# Nanobody substitutions against a STAS-like protein

The target is a STAS-like domain-containing protein from an unclassified Clostridium.

Target sequence: MENEIKLFDVISSNNAETPTQGDLAYNEILPIIRDFLVKEKRFYINFENINNITTAFLNNSIGKLFFELDGKKLEELMAFRGFVNQSQVKTLRHSIANAISLSRVNYKKVSN

Starting nanobody, numbered sequentially along the chain: EVQLVESGGGLVQAGGSLRLSCVASGIELDDYYRAWYRQPPGNERDWVATISGDETDYADSVKGRFTVSRDNAKNTLYLQMNSLEPEDTATYYCWDSILDIWGQGTLVTVSS

In silico complex, binder last:
């Protein structure tokens, strides 16, 4: 069995739309993902059964990870699957690209 | 459907140069993490270069000789390979970390 987090199991909804849902998802997945990173294991966030996804949700769930965890390890180890259409893929890629960009600015100011 | 298609491989003499391209379809290229890998004949797939945002990183064996870049308007990732050596002979693959997908590869053969 591959290392996988089923987003539907995390939020108990077909719709991943609100910042509040995002915060709740973040709190649940953070310790799981931290463990994958420590063990250097590739893992997947599976979007099966999620009909709608917004940048508001993604920023607060996935995007926040880049401010708390090792962003380079996340980029290498974290992948995504289970999308119903290309629109979801575009939304995800946009949100993640922005989070990476923003986290690198903050990282440089604090760490270096 | 999301696809990555490499091109630009071929036969080249040692000391020569080649520019590989990886065209993405079904997604828009962005600042997100992309990598080049290579698989020498009969060997394992080795990491070559990474680009994420404005940051690039290279395997020691190719530093100073290879340059990764991208052109978002053309939805294309590039690998400029200079001062090629017979040891650079391999099939070169591009990889998208978000979806964990690979291209079909493009063969580079460097003759002495």
């Amino acid at each position: 069995m591959e290392n996988e987090i089923k987003l539907f199991d995390v939020i108990s909804s077909n719709n991943a739309e609100t910042p509040t849902q995002g915060d709740l998802a973040y709190n649940e997945i953070l310790p799981i993902i931290r463990d994958f990173l420590v063990k250097e294991k590739r893992f997947y966030i599976n979007f099966e059964n999620i009909n709608n996804i917004t940048t508001a949700f993604l920023n607060n769930s996935i995007g926040k990870l880049f401010f708390e965890l090792d962003g380079k390890k996340l980029e290498e180890l974290m992948a995504f699957r289970g999308f119903v259409n290309q629109s979801q893929v575009k939304t995800l890629r946009h949100s993640i690209a922005n989070a990476i960009s923003l986290s690198r600015v903050n990282y440089k100011k604090v760490s270096n | 459907e999301v696809q990555l298609v490499e091109s630009g491989g071929g036969l080249v003499q040692a000391g020569g140069s080649l520019r590989l391209s990886c065209v993405a379809s079904g997604i828009e290229l962005d600042d997100y993490y992309r990598a080049w890998y290579r698989q020498p004949p009969g060997n394992e797939r080795d990491w070559v270069a990474t680009i994420s945002g404005d940051e690039t990183d290279y395997a020691d064996s190719v530093k100073g000789r290879f340059t990764v870049s991208r052109d978002n308007a053309k939805n294309t990732l590039y690998l400029q390979m200079n001062s090629l050596e017979p040891e650079d002979t391999a099939t070169y693959y591009c990889w998208d970390s978000i979806l964990d997908i690979w291209g079909q590869g493009t063969l580079v053969t460097v003759s002495s």

All structures and binding verdicts here come from computation, not experiment.

## E28D, Y32L and Y33H

Can you tell whether E28D, Y32L and Y33H together improve the binder's affinity?

Prediction: Yes, affinity improves. All three lie in CDR1. Y32 rests against target I96 and I100, whereas L32 meets R93, I96 and A97, a helical surface that may suit a compact hydrophobic side chain. H33 keeps the contact with target E75 and adds E76, while position 28 still only grazes K90 and R93. No single substitution can take the credit, and this variant becomes the current lead.

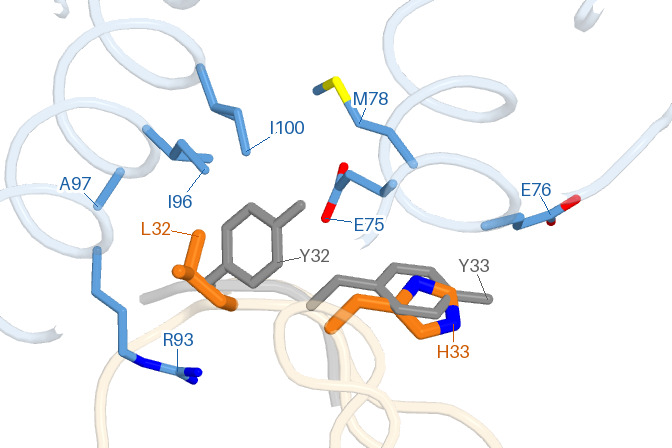
Y32L and Y33H near target E75, E76, R93, I96, A97 and I100, with old side chains gray, new ones orange and target residues blue. In every panel, a dashed line is a polar contact in that particular model; only those that persist from model to model count as bonds in the text.

## D96Y

Does D96Y favour binding or disfavour it?

Prediction: Strongly disfavours it. D96, in CDR3, forms a salt bridge with target R93. Tyrosine offers a hydrogen bond instead, and binder S97 loses its backbone hydrogen bond to target R42. A bulky, neutral ring seems a poor replacement for the small acid.

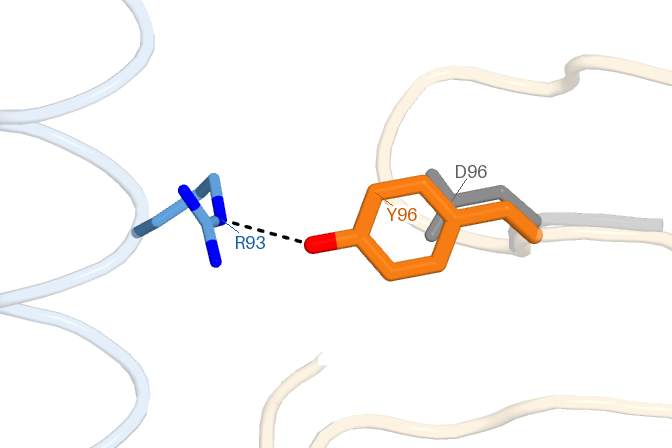
D96Y beside target R93.

## I98A

Consider I98A. Does it raise, lower or preserve binding?

Prediction: Raises it. This CDR3 residue keeps its backbone hydrogen bond and packing with target F80, but gives up touching R93 and I96. Fewer contacts do not obviously explain a gain, though a methyl group may let the loop settle more comfortably against the target's strand. I98A joins the current lead.

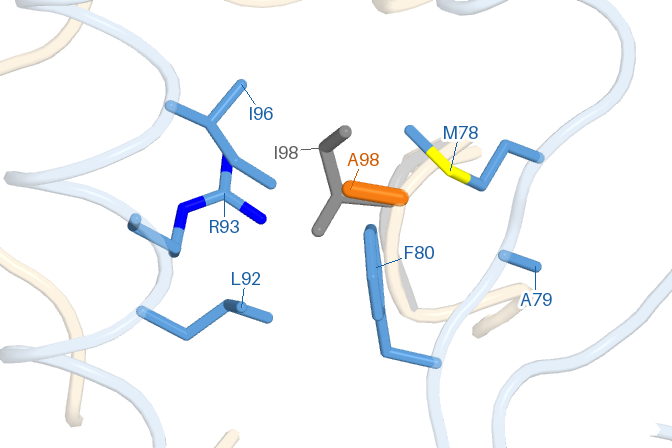
I98A near target F80, R93 and I96.

## D96E, S97E and D100S

Is there any binding benefit from D96E, S97E and D100S?

Prediction: None; they are a major liability. The variant cannot be placed reliably on the target. In the lead, these CDR3 residues supply much of the polar network: D96 pairs with target R93, S97 hydrogen-bonds to R42 and the E75 backbone, and D100 engages R42 and Y44. Any of the three could be responsible.

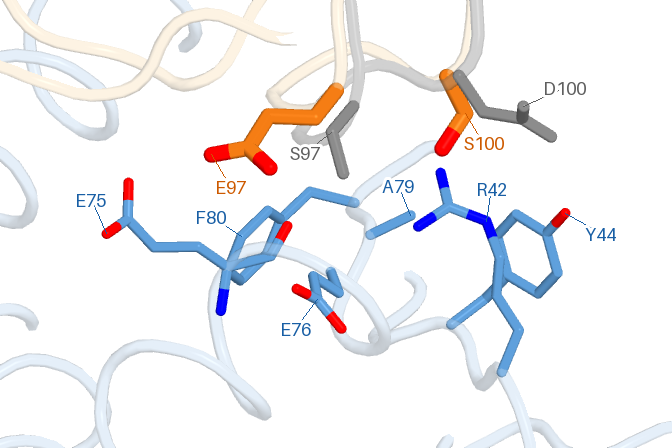
S97E and D100S overlaid on the lead's pose, near target R42, Y44 and E75.

## L32I and S52Y

True or false: L32I with S52Y would boost affinity.

Prediction: False; affinity goes down. I32 still touches target R93 and I96 but misses A97, which binder D30 now contacts. In CDR2, S52Y trades a hydrogen bond with target E75 for packing against K72. Binder S97 also loses a hydrogen bond to target R42, so weaker polar anchoring may contribute.

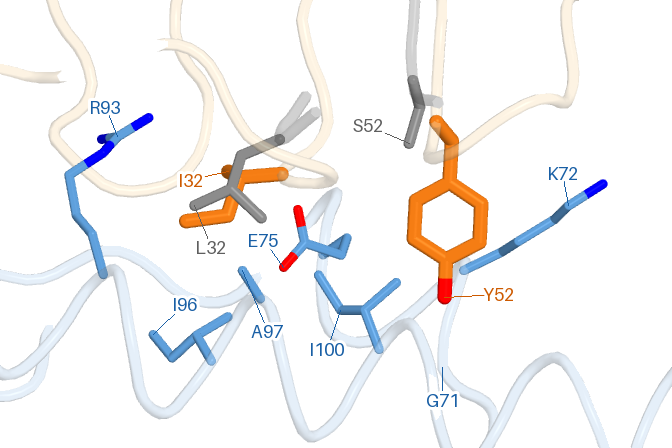
L32I and S52Y near target K72, E75, R93, I96 and A97.

## G26Q, L32D and W95Y

With G26Q, L32D and W95Y, would the complex be more or less stable?

Prediction: Much less stable. No trustworthy binding arrangement emerges. In the lead, G26 in CDR1 only brushes target Q86 and K90, and W95 in CDR3 lies against R42. L32D would put a charge beside hydrophobic target I96 and A97, making it a plausible but unproven culprit.

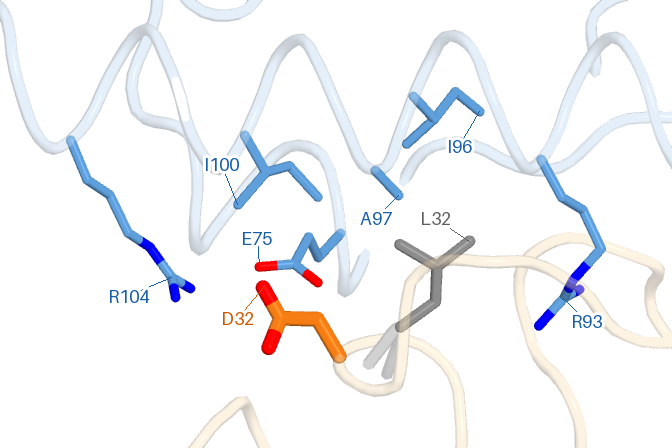
L32D overlaid on the lead's pose, near target R93, I96 and A97.

## L32G, H33Y and D100G

Would you say L32G, H33Y and D100G improve affinity?

Prediction: No, affinity drops sharply. The binder's placement becomes uncertain. Glycine removes both the leucine that covers the target helix and the aspartate that holds target R42 and Y44, while adding loop flexibility. Those losses may matter more than restoring the original tyrosine beside target E75.

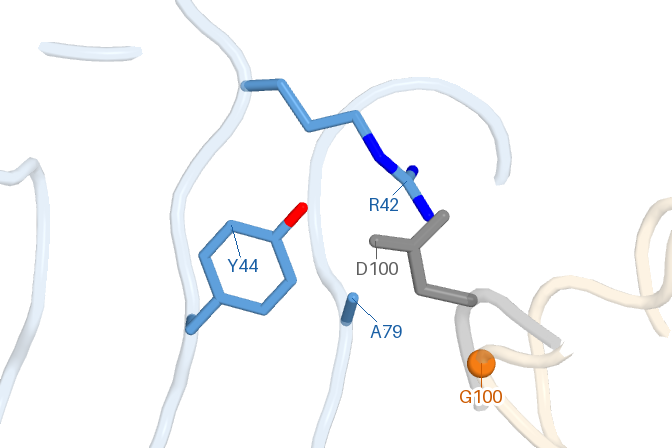
D100G overlaid on the lead's pose, near target R42 and Y44.

## D96E

Does D96E on its own help or hinder binding?

Prediction: Hinders it greatly. Glutamate keeps the salt bridge to target R93, so the contacts do not explain the loss. Its extra methylene may upset the local geometry: matching the charge appears insufficient here.

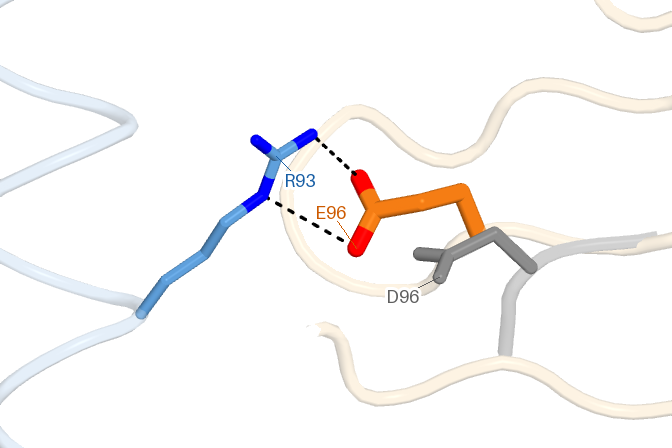
D96E beside target R93.

## L32V, H33R and A98L

Consider L32V, H33R and A98L. Do they raise, lower or preserve binding?

Prediction: They lower it. The shorter V32 loses target I96 and only skims R93 and A97. R33 adds target E76 to its E75 contact, and L98 reaches beyond F80 to L92, R93 and I96. Binder S97 meanwhile loses a hydrogen bond to target R42. Poorer filling at 32 or crowding at 98 could outweigh the added contacts.

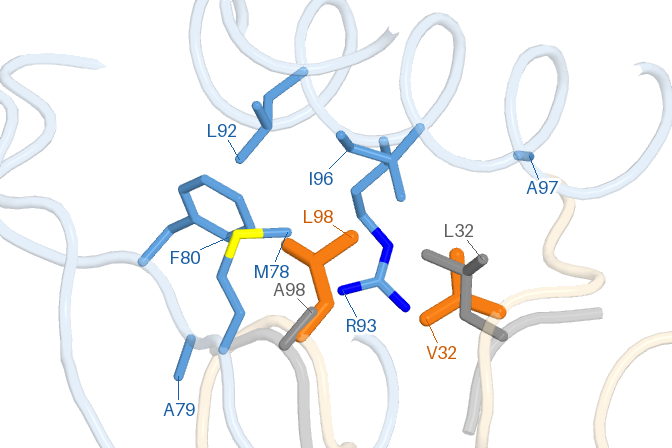
A98L and L32V near target F80, L92, R93, I96 and A97.

## L32I, E55D and D96E

Do L32I, E55D and D96E bring any binding benefit?

Prediction: No, they do serious harm. There is no dependable model of this complex. The substitutions alter the lead's hydrophobic contact at 32 and two salt bridges, from CDR2 E55 to target K72 and from D96 to target R93. D96E fares badly enough alone to account for this, so we learn little about the others.

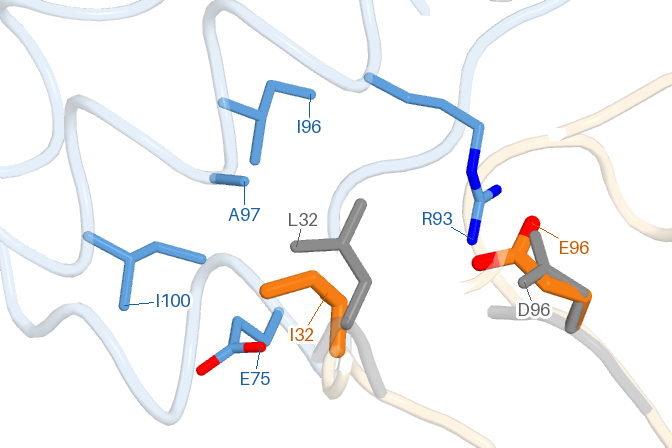
L32I and D96E overlaid on the lead's pose, near target R93, I96 and A97.

## D28N, S97K and A98L

True or false: D28N, S97K and A98L would strengthen binding.

Prediction: False; affinity falls steeply. N28 loses the contact D28 makes with target K90. K97 reaches the target's E75 and E76 backbone but abandons serine's hydrogen bonds to R42, and L98 again extends to L92, R93 and I96. Binder H33 and W95 lose their contacts with target E75 and R42, respectively, suggesting that the larger side chains unsettle their neighbours.

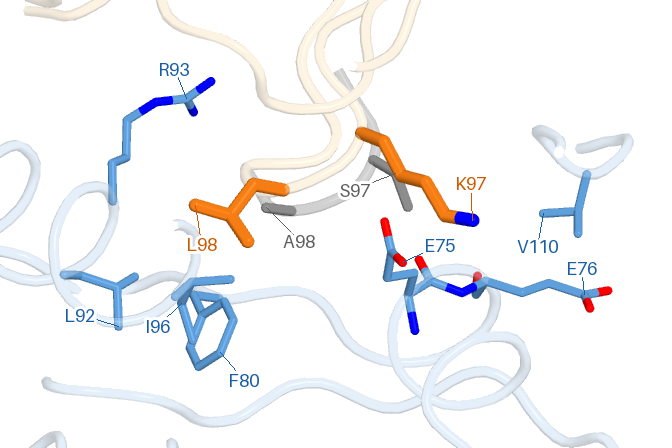
S97K and A98L near target E75, E76, F80, L92, R93 and I96.

## S97N and L99Y

If S97N and L99Y went into the binder, would the complex gain or lose stability?

Prediction: It loses a great deal. How this variant would sit is unclear. Both substitutions enlarge CDR3 residues, one hydrogen-bonded to target R42 and E75, the other nestled against V89. Either site may lack room.

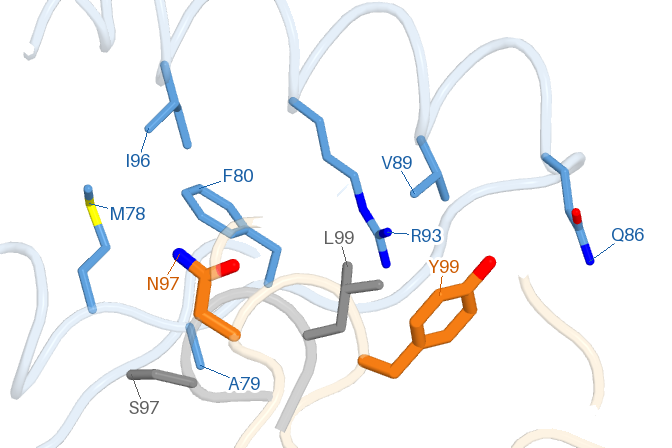
S97N and L99Y near target F80, V89 and R93.

## D96S

Can you tell whether D96S improves affinity?

Prediction: No, affinity drops sharply. Serine cannot form the salt bridge with target R93, and no convincing complex results. Taken with tyrosine and glutamate, this suggests that position 96 needs both aspartate's charge and its short reach.

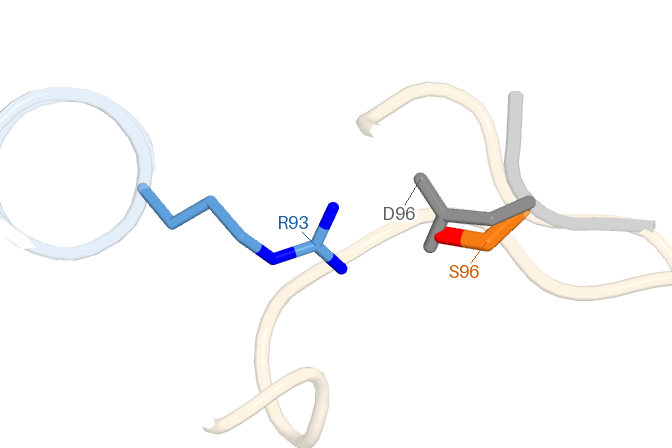
D96S overlaid on the lead's pose, beside target R93.

## H33R and E55D

Do H33R and E55D favour binding or disfavour it?

Prediction: They favour it. In the lead H33 touches only target E75, while R33 spans E75 and E76. A long, positive side chain plausibly suits this acidic pair, although no salt bridge is seen. D55 preserves the salt bridge to target K72. Neither effect is isolated, and both substitutions enter the current lead.

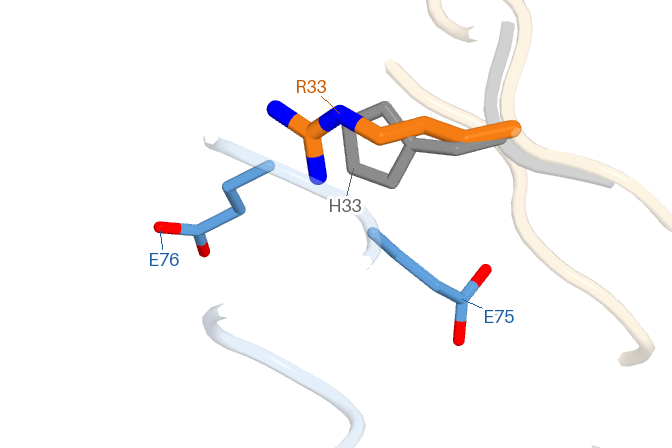
H33R beside target E75 and E76.

## D31L

Consider D31L. Does it raise, lower or preserve binding?

Prediction: Roughly preserves it. Neither side chain makes lasting contact with the target, which probably explains why this CDR1 position tolerates so different a residue. The lead keeps D31.

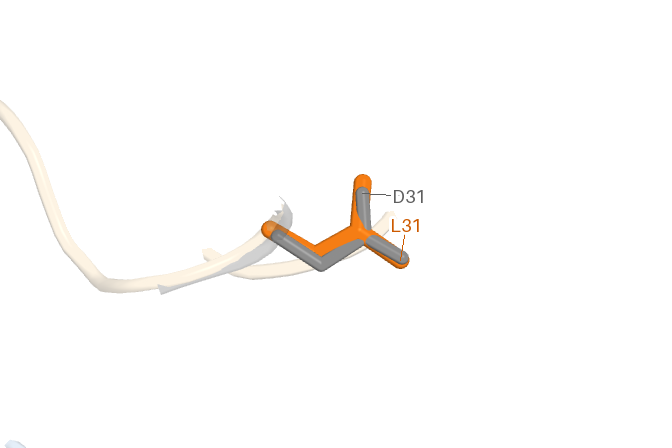
D31L, with no target residue near enough to draw.

## D55N

Is there any binding benefit from D55N?

Prediction: No real benefit, no real harm. The neutral amide loses the salt bridge to target K72, so that pairing seems to contribute little. This hints that R33 matters more than D55 in their joint gain, without proving it. The lead keeps D55.

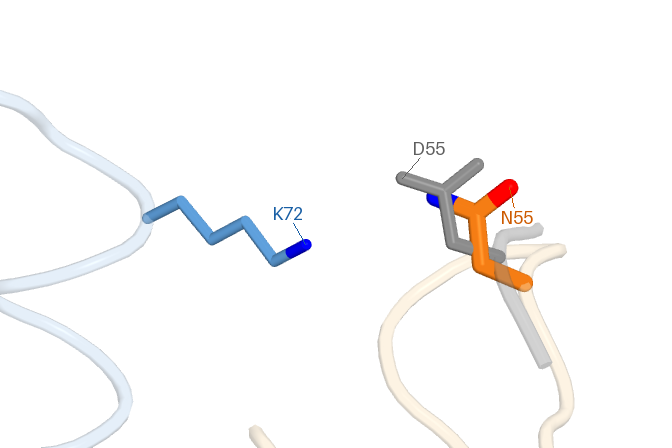
D55N near target K72.

## D30S, D55E and L99V

True or false: D30S, D55E and L99V would boost affinity.

Prediction: False; affinity goes far down. D30S removes CDR1's salt bridge to target R93, and E55 loses touch with K72. V99 only brushes V89 and its surroundings, and binder A98 no longer packs against target F80. A new backbone hydrogen bond from binder D28 to target R93 does not compensate. Since the K72 pairing appears dispensable, positions 30 and 99 are the likelier causes.

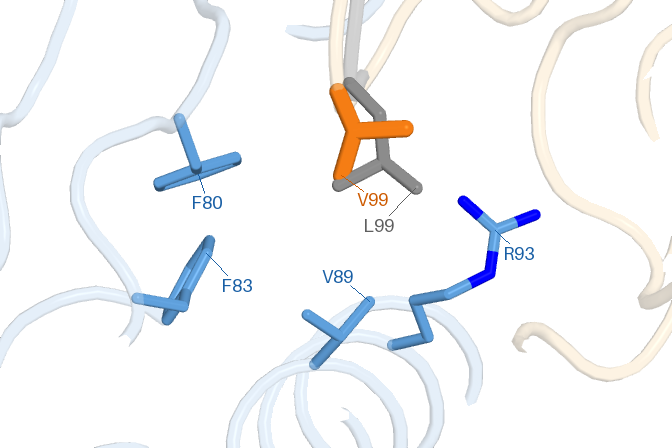
L99V near target F80, F83, V89 and R93.

## L32Y, R33Y and D55E

Would L32Y, R33Y and D55E make the complex more or less stable?

Prediction: Much less stable. All three restore starting residues. Y32 leaves target R93 and A97, touching E75, I96 and I100 and hydrogen-bonding to the M78 backbone. Y33 still meets target E75 and E76, adding a backbone hydrogen bond, and E55 pairs with K72. These plentiful contacts do not explain the drop, though leucine's fit and arginine's charge may be missed.

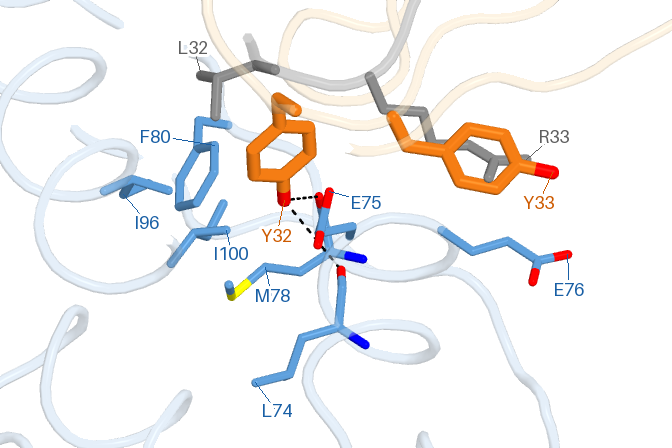
L32Y and R33Y near target E75, E76, M78, I96 and I100.

## G26L and L32F

Would you say G26L and L32F improve affinity?

Prediction: No, affinity drops greatly. L26 grazes target Q86 and K90 as glycine does, and F32 touches the same R93, I96 and A97 as leucine. The contacts leave the cause open: the ring may be too bulky, or CDR1 may need glycine's backbone freedom.

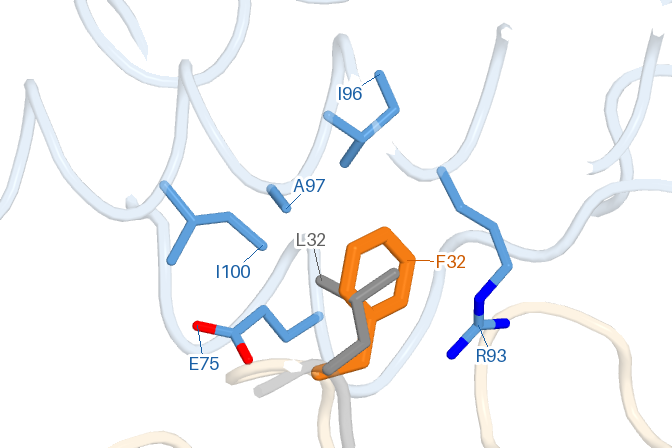
L32F near target R93, I96 and A97.

## What this target wants

The best design carries E28D, Y32L, Y33R, E55D and I98A. It is predicted to bind far better than the starting nanobody, with a confidently modelled interface.

Its sequence: EVQLVESGGGLVQAGGSLRLSCVASGIDLDDLRRAWYRQPPGNERDWVATISGDDTDYADSVKGRFTVSRDNAKNTLYLQMNSLEPEDTATYYCWDSALDIWGQGTLVTVSS

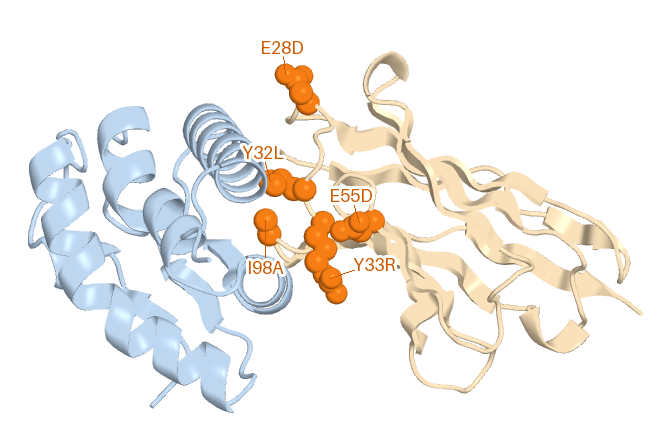
The whole final complex, with the target pale blue, the binder pale orange and side chains that differ from the start as orange spheres.

The predictions favour acids around target R93. Binder D96 is the clearest requirement, since tyrosine, glutamate and serine each fare much worse alone. Binder D30 supplies a second salt bridge.

Along the target's strand, they favour a small A98 with its backbone bonded to target F80. Nearby, binder S97 and D100 hold target R42, with D100 also bonding to Y44, while binder W95 and L99 lie against R42 and V89. In CDR1, they favour L32 against target R93, I96 and A97, and R33 beside the acidic E75 and E76. Binder S52 also hydrogen-bonds to target E75. Apart from 96 and 98, these preferences rest on combined substitutions and are less certain.

Binder positions 31 and 55 appear more forgiving. The predictions argue against replacing D96, enlarging residues 97 to 99, stripping the acids from 30 or 100, and exchanging L32 for something smaller, aromatic, charged or differently branched. On this surface, modelled binding seems to depend more on fit than on added contacts.